# An antibody Fv against a DUF3662 domain-containing protein

The target was a DUF3662 domain-containing protein from Acanthopleuribacteraceae, possibly a single domain of it. The site spanned a helical face, neighboring strands and a loop, with many charged side chains around exposed aromatic rings.

Target: MFARFSKKPITIKELSEQVVRQVKRNAQTLMHRQVYYRYIEVFLSEADFEYWLPFRDQLIEQLKQELSRQIMNKDEPYQPVLDIFRAENNKTHISGGF

Starting Fv: VH: EVQLQQSGPVLVKPGASVKISCKASGYDFTEEKMHWVRQSNGKSLEWIGRIKPRRGRVSYKHNFKDKASLTVDKSSSTAYMELHSLTSEDSAVYYCARDNFKYWGQGTTLTVSS VL: QAVVTQESALTTSPGETVTLTCRSSTGAITEDDGANWVQEKPDHLFTGLIAGITTRVPGVPARFSGSLIGDKAALTITGAQTEDEAIYFCALYDDNHWVFGGGTKLTVL

Every structure and binding outcome here was computed, not measured. Numbering is sequential along each chain. Binder residues carry VH or VL, and unprefixed residues belong to the target. Each variant was compared with the baseline, the best design up to that point.

## CDR-H1 and the CDR3 loops

The VH E31Y/VL Y93F variant was predicted to bind more tightly than the starting Fv and became the baseline. In CDR-H1, VH Glu31 had formed a salt bridge with Arg56. Tyrosine still lay against that arginine and hydrogen-bonded to Asp57. In CDR-L3, VL Phe93 kept the tyrosine's contact with Glu88 but left Asn89. This comparison alone could not separate the mutations.

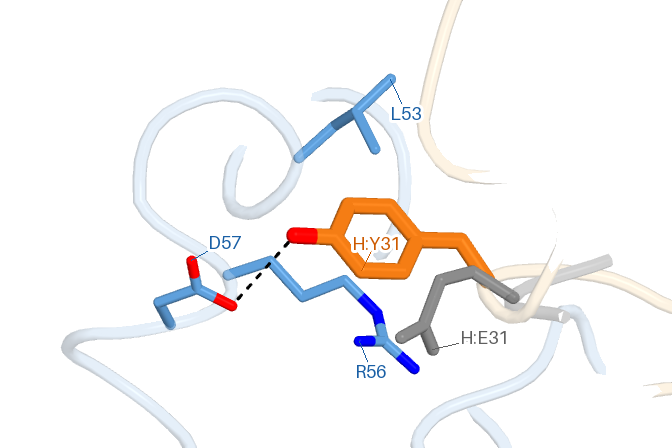
VH E31Y beside Leu53, Arg56 and Asp57, with the old side chain gray, the new one orange and target residues blue. The close-ups each come from a single predicted structure, whose polar contacts are dashed; the text counts only contacts that most of the models share.

Once VH Y31E was made, the modelled interaction weakened. The restored glutamate reached Arg56 without a salt bridge and put its negative charge near Asp57. This reversion showed that tyrosine itself had helped, probably because a neutral ring suited a patch bearing both charges.

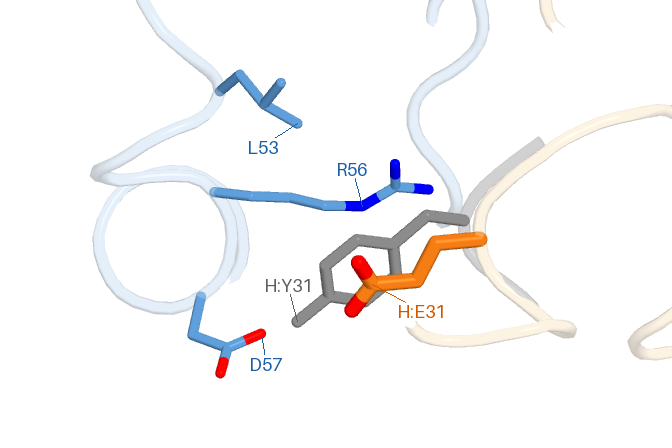
VH Y31E beside Leu53, Arg56 and Asp57.

When introduced into CDR-H3, VH D99Q severely impaired predicted binding. VH Asp99 had rested against Arg86 in a salt bridge, which the longer, neutral glutamine could not form. No reliable pose emerged, so the cause remained uncertain.

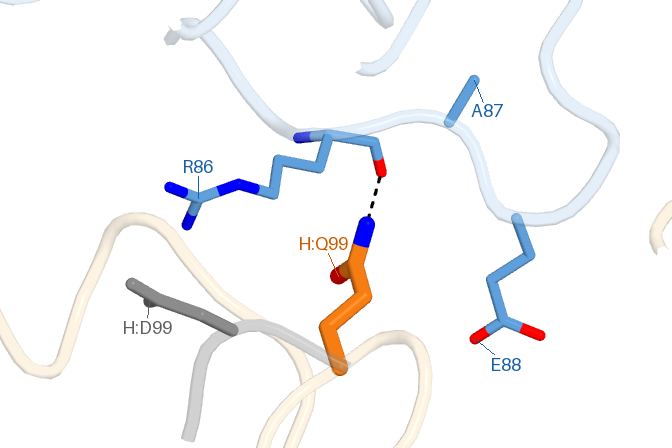
VH D99Q near Arg86, Ala87 and Glu88.

With VH T30Y, the modelled complex seemed about as tightly bound, and threonine was retained. Neither side chain at this CDR-H1 position touched the target consistently, so the added ring apparently had nothing to engage.

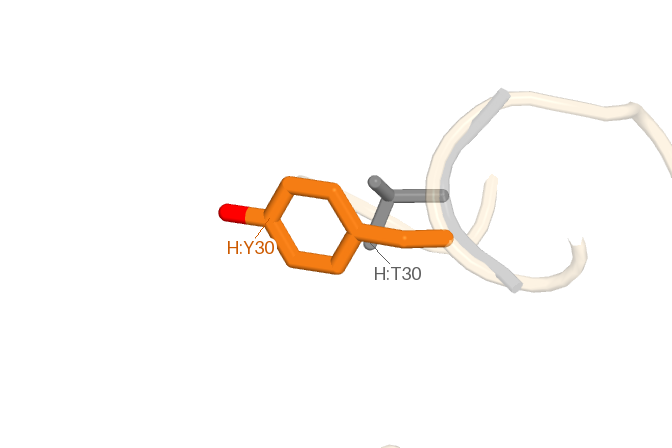
VH T30Y, with no target residue close enough to draw.

The VL F93L mutant looked like a large step backward in predicted affinity. Leucine touched Glu88, as phenylalanine had, and also Asn89. However, VH Lys33 lost its packing on Phe85, and VH Lys52 its packing on Glu41. The flat ring may have supported the fit of the wider interface.

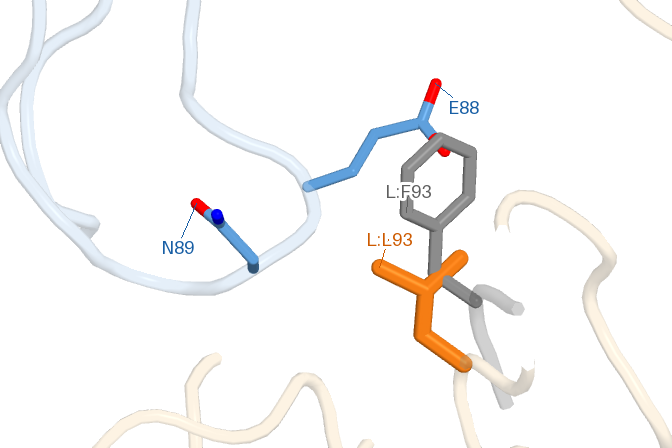
VL F93L beside Glu88 and Asn89.

## The VH loops across the helix and strands

For VH Y27D/R54F, the prediction was a loss in affinity. VH position 27, in CDR-H1, made no stable target contact with either residue. In CDR-H2, VH Arg54 had paired with Asp83 while sitting near the like-charged Arg56. Phenylalanine instead covered Val81, Asp83 and Phe85, while VH Lys33 lost its hold on Phe85 and Glu88. Either mutation could have been responsible.

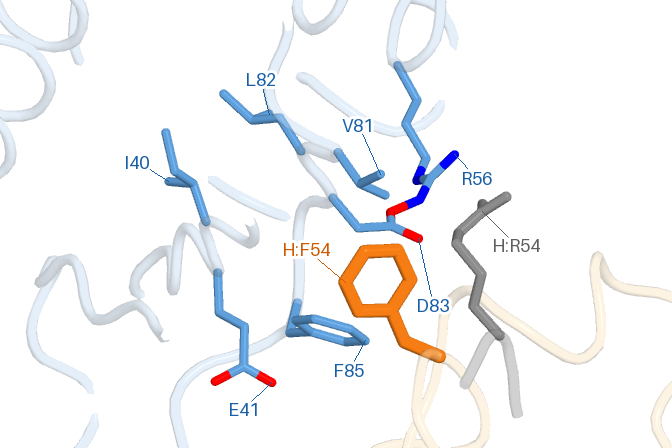
VH R54F near Val81, Asp83 and Phe85.

The VH Y31H/N100P variant was expected to bind more tightly and became the baseline. VH His31 stayed against Arg56 and hydrogen-bonded to it, whereas tyrosine had bonded to Asp57. In CDR-H3, VH Asn100 had only grazed Arg86, Ala87 and Glu88, but proline settled against Arg86 and may have stiffened the loop. Neither mutation was tested alone.

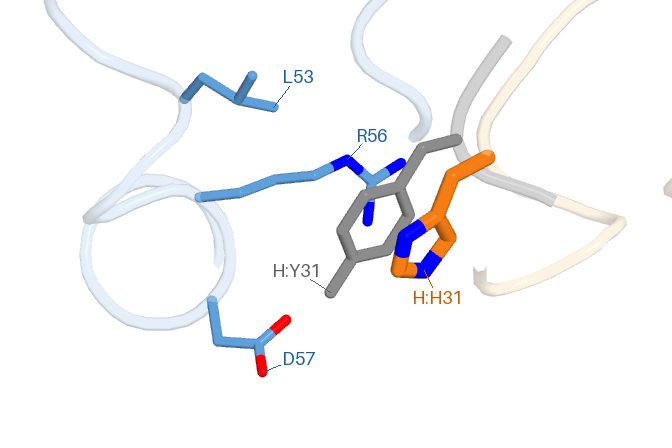
VH Y31H beside Leu53, Arg56 and Asp57.

## CDR-L2 and the acidic helix

Once VL T55R was made, the computed interaction was undermined. Like threonine, arginine lay against Glu46 and Glu50, yet it formed no salt bridge with either. The contacts did not explain the loss, but nearby acids were evidently not enough to make a positive charge useful.

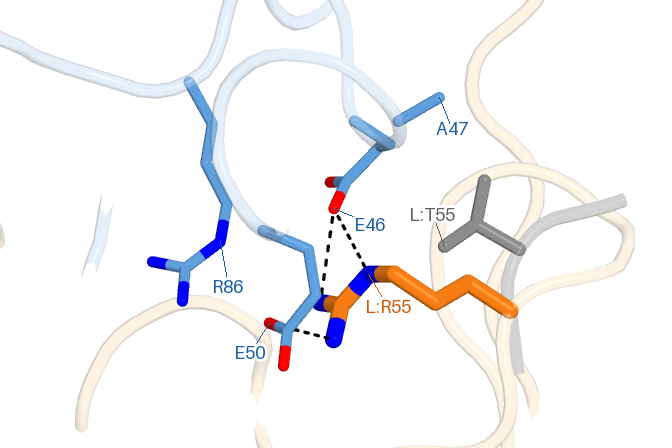
VL T55R near Glu46, Glu50 and Arg86.

## The strands and the Glu88 loop

When introduced together, VH H31Y/K33M impaired predicted binding. Tyrosine kept the packing on Arg56 but lost histidine's hydrogen bond. In CDR-H1, VH Lys33 had lain on Phe85, hydrogen-bonded to the Arg86 backbone and paired with Glu88. Methionine kept only the Phe85 contact. Losing the charged tip plausibly mattered, although the mutations were not separated.

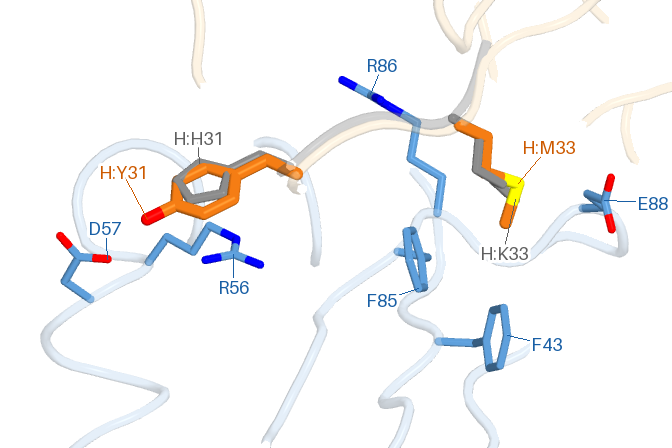
VH H31Y/K33M near Arg56, Phe85, Arg86 and Glu88.

With VH R55H, the modelled complex seemed more loosely bound. Both side chains at this CDR-H2 position rested on Tyr39, but only arginine formed a salt bridge with Glu41. Histidine, shorter and mostly neutral, was probably a poor partner for the acidic strands.

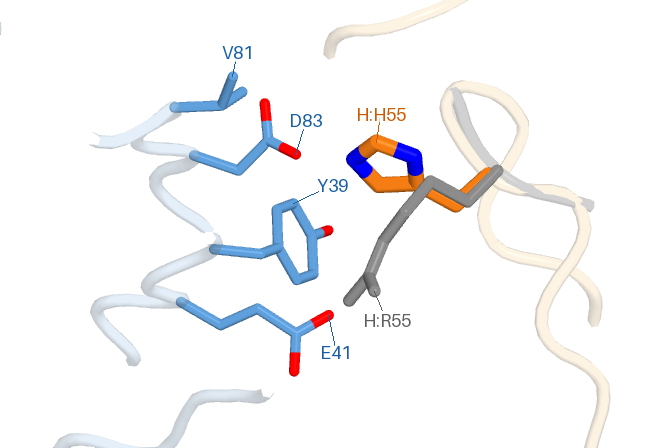
VH R55H near Tyr39, Glu41 and Asp83.

The VL G52D/F93L mutant looked like a major setback in the predictions, with no dependable pose. In CDR-L2, VL Gly52 had hydrogen-bonded to Asn90 through its backbone. Aspartate might have crowded that contact or repelled Glu46. However, replacing VL Phe93 with leucine had already been very costly alone, so the aspartate's share was unknown.

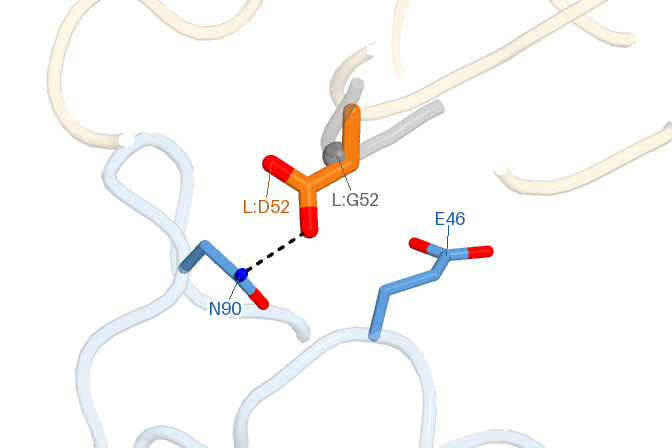
VL G52D near Glu46 and Asn90.

For VH K33R, the prediction was no real difference, and lysine stayed. Arginine preserved the contacts with Phe85, the Arg86 backbone and Glu88, suggesting that either long, positive side chain suited this position. VH Asp99 lost its salt bridge to Arg86 with no net penalty, so that bridge alone might not explain the sensitivity of VH position 99.

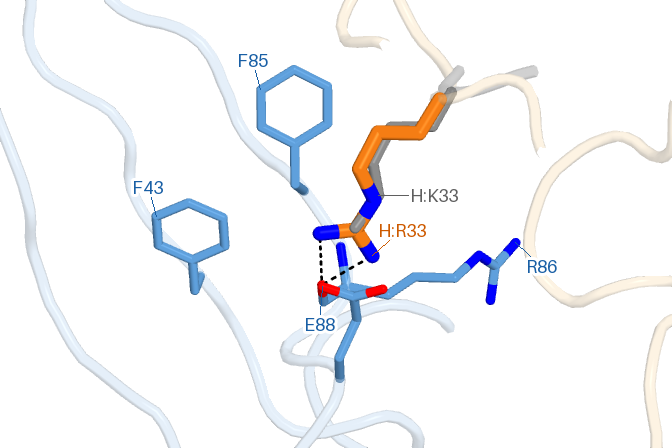
VH K33R beside Phe85, Arg86 and Glu88.

The VH P100H/VL F93L variant was expected to bind less tightly. Histidine kept proline's contact with Arg86 and added a hydrogen bond to Glu46, while VH Asp99 lost its polar contacts with Arg86. Leucine again touched Asn89 as well as Glu88. Given leucine's earlier cost, histidine could not be judged separately.

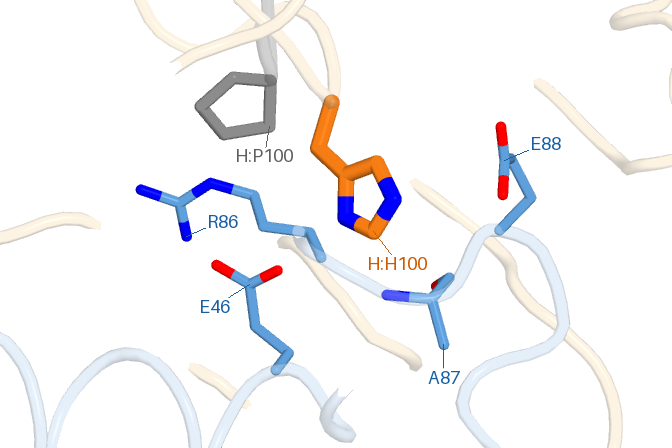
VH P100H near Glu46, Arg86 and Glu88.

Once VL D32E/G34V was made in CDR-L1, the predicted interaction weakened. Glutamate added a salt bridge to Lys91, which aspartate had only rested against. Valine pressed on Glu88, Asn89 and Asn90, where glycine had scarcely reached the loop. These added contacts did not explain the loss, though a branched side chain may have strained the fit.

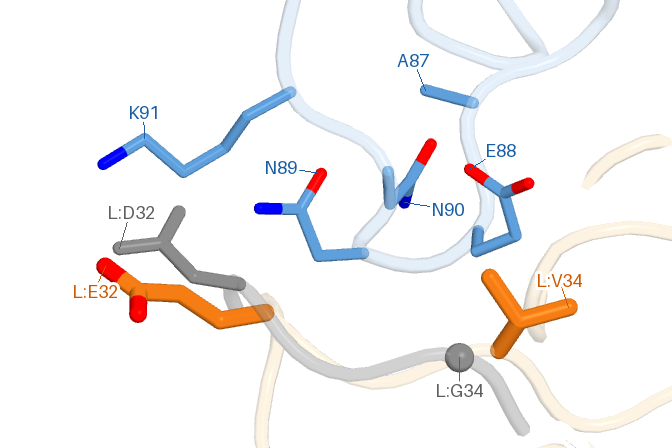
VL D32E/G34V beside Glu88, Asn89, Asn90 and Lys91.

## CDR-H2 over Phe85

When introduced alone, VH R54P improved predicted binding, and this variant became the baseline. Proline gave up the Asp83 salt bridge but lay against Asp83 and Phe85, and it removed a positive charge near Arg56. The earlier phenylalanine had also removed that charge, so proline's compactness or rigidity may have mattered, although that comparison was clouded by VH Y27D.

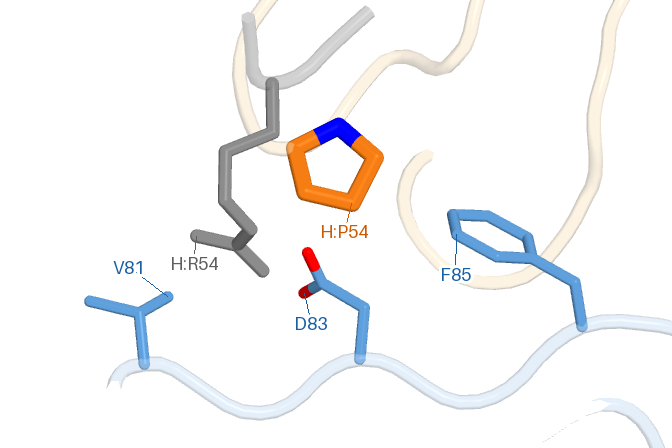
VH R54P beside Val81, Asp83 and Phe85.

With VH K52W/VL T55L, the modelled complex seemed far more loosely bound. Tryptophan kept lysine's contact with Phe85 and reached Phe43, but forfeited the Glu41 salt bridge. Leucine stayed on Glu46 without threonine's hydrogen bond to Asn90. VH Lys33 also lost Phe85 and its salt bridge to Glu88, which paired with VH Arg50 instead. Both mutations traded polar contacts for hydrophobic bulk, and neither was isolated.

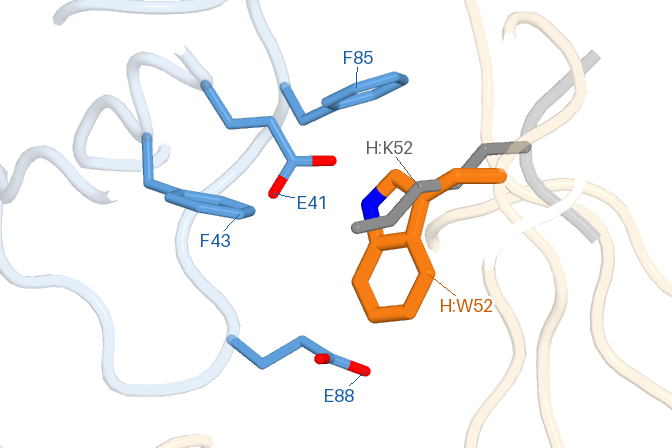
VH K52W near Glu41, Phe43, Phe85 and Glu88.

## The complex as a whole

The best design combined VH E31H/R54P/N100P with VL Y93F. It was predicted to bind far better than the starting Fv, with a confidently modelled interface.

Final Fv: VH: EVQLQQSGPVLVKPGASVKISCKASGYDFTHEKMHWVRQSNGKSLEWIGRIKPPRGRVSYKHNFKDKASLTVDKSSSTAYMELHSLTSEDSAVYYCARDPFKYWGQGTTLTVSS VL: QAVVTQESALTTSPGETVTLTCRSSTGAITEDDGANWVQEKPDHLFTGLIAGITTRVPGVPARFSGSLIGDKAALTITGAQTEDEAIYFCALFDDNHWVFGGGTKLTVL

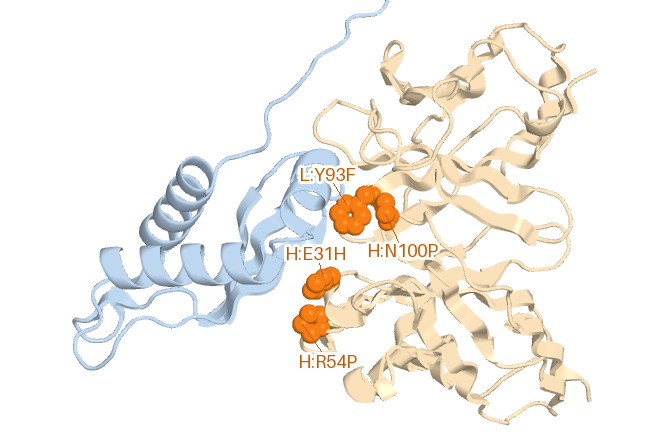
The final complex, with the target pale blue, the binder pale orange and side chains differing from the start as orange spheres.

## What the target wanted from a binder

The predictions favored long, positive side chains facing the acidic strands and loop. VH Lys52 and VH Arg57 paired with Glu41, while VH Arg55 lay on Tyr39 and, in the final model, paired with Asp83. VH position 33 accepted lysine or arginine across Phe85 and Glu88. Opposite the target's basic residues, VH Glu32 met Arg86 and VL Asp32 met Lys91. VH Asp99 was worth keeping despite having no steady contact in the final model.

Rings were favored at specific positions: histidine or tyrosine at VH 31 against Arg56, proline at VH 54 against Phe85, and phenylalanine at VL 93 against Glu88, alongside VL Trp98. Proline at VH 100 suited Arg86, although its gain came jointly with VH His31.

The predictions argued against glutamate at VH 31, histidine at VH 55, glutamine at VH 99, arginine at VL 55 and leucine at VL 93. Evidence from paired mutations also suggested keeping VL Gly34, VL Gly52 and VL Thr55 small, and avoiding hydrophobic replacements for VH Lys33 and VH Lys52.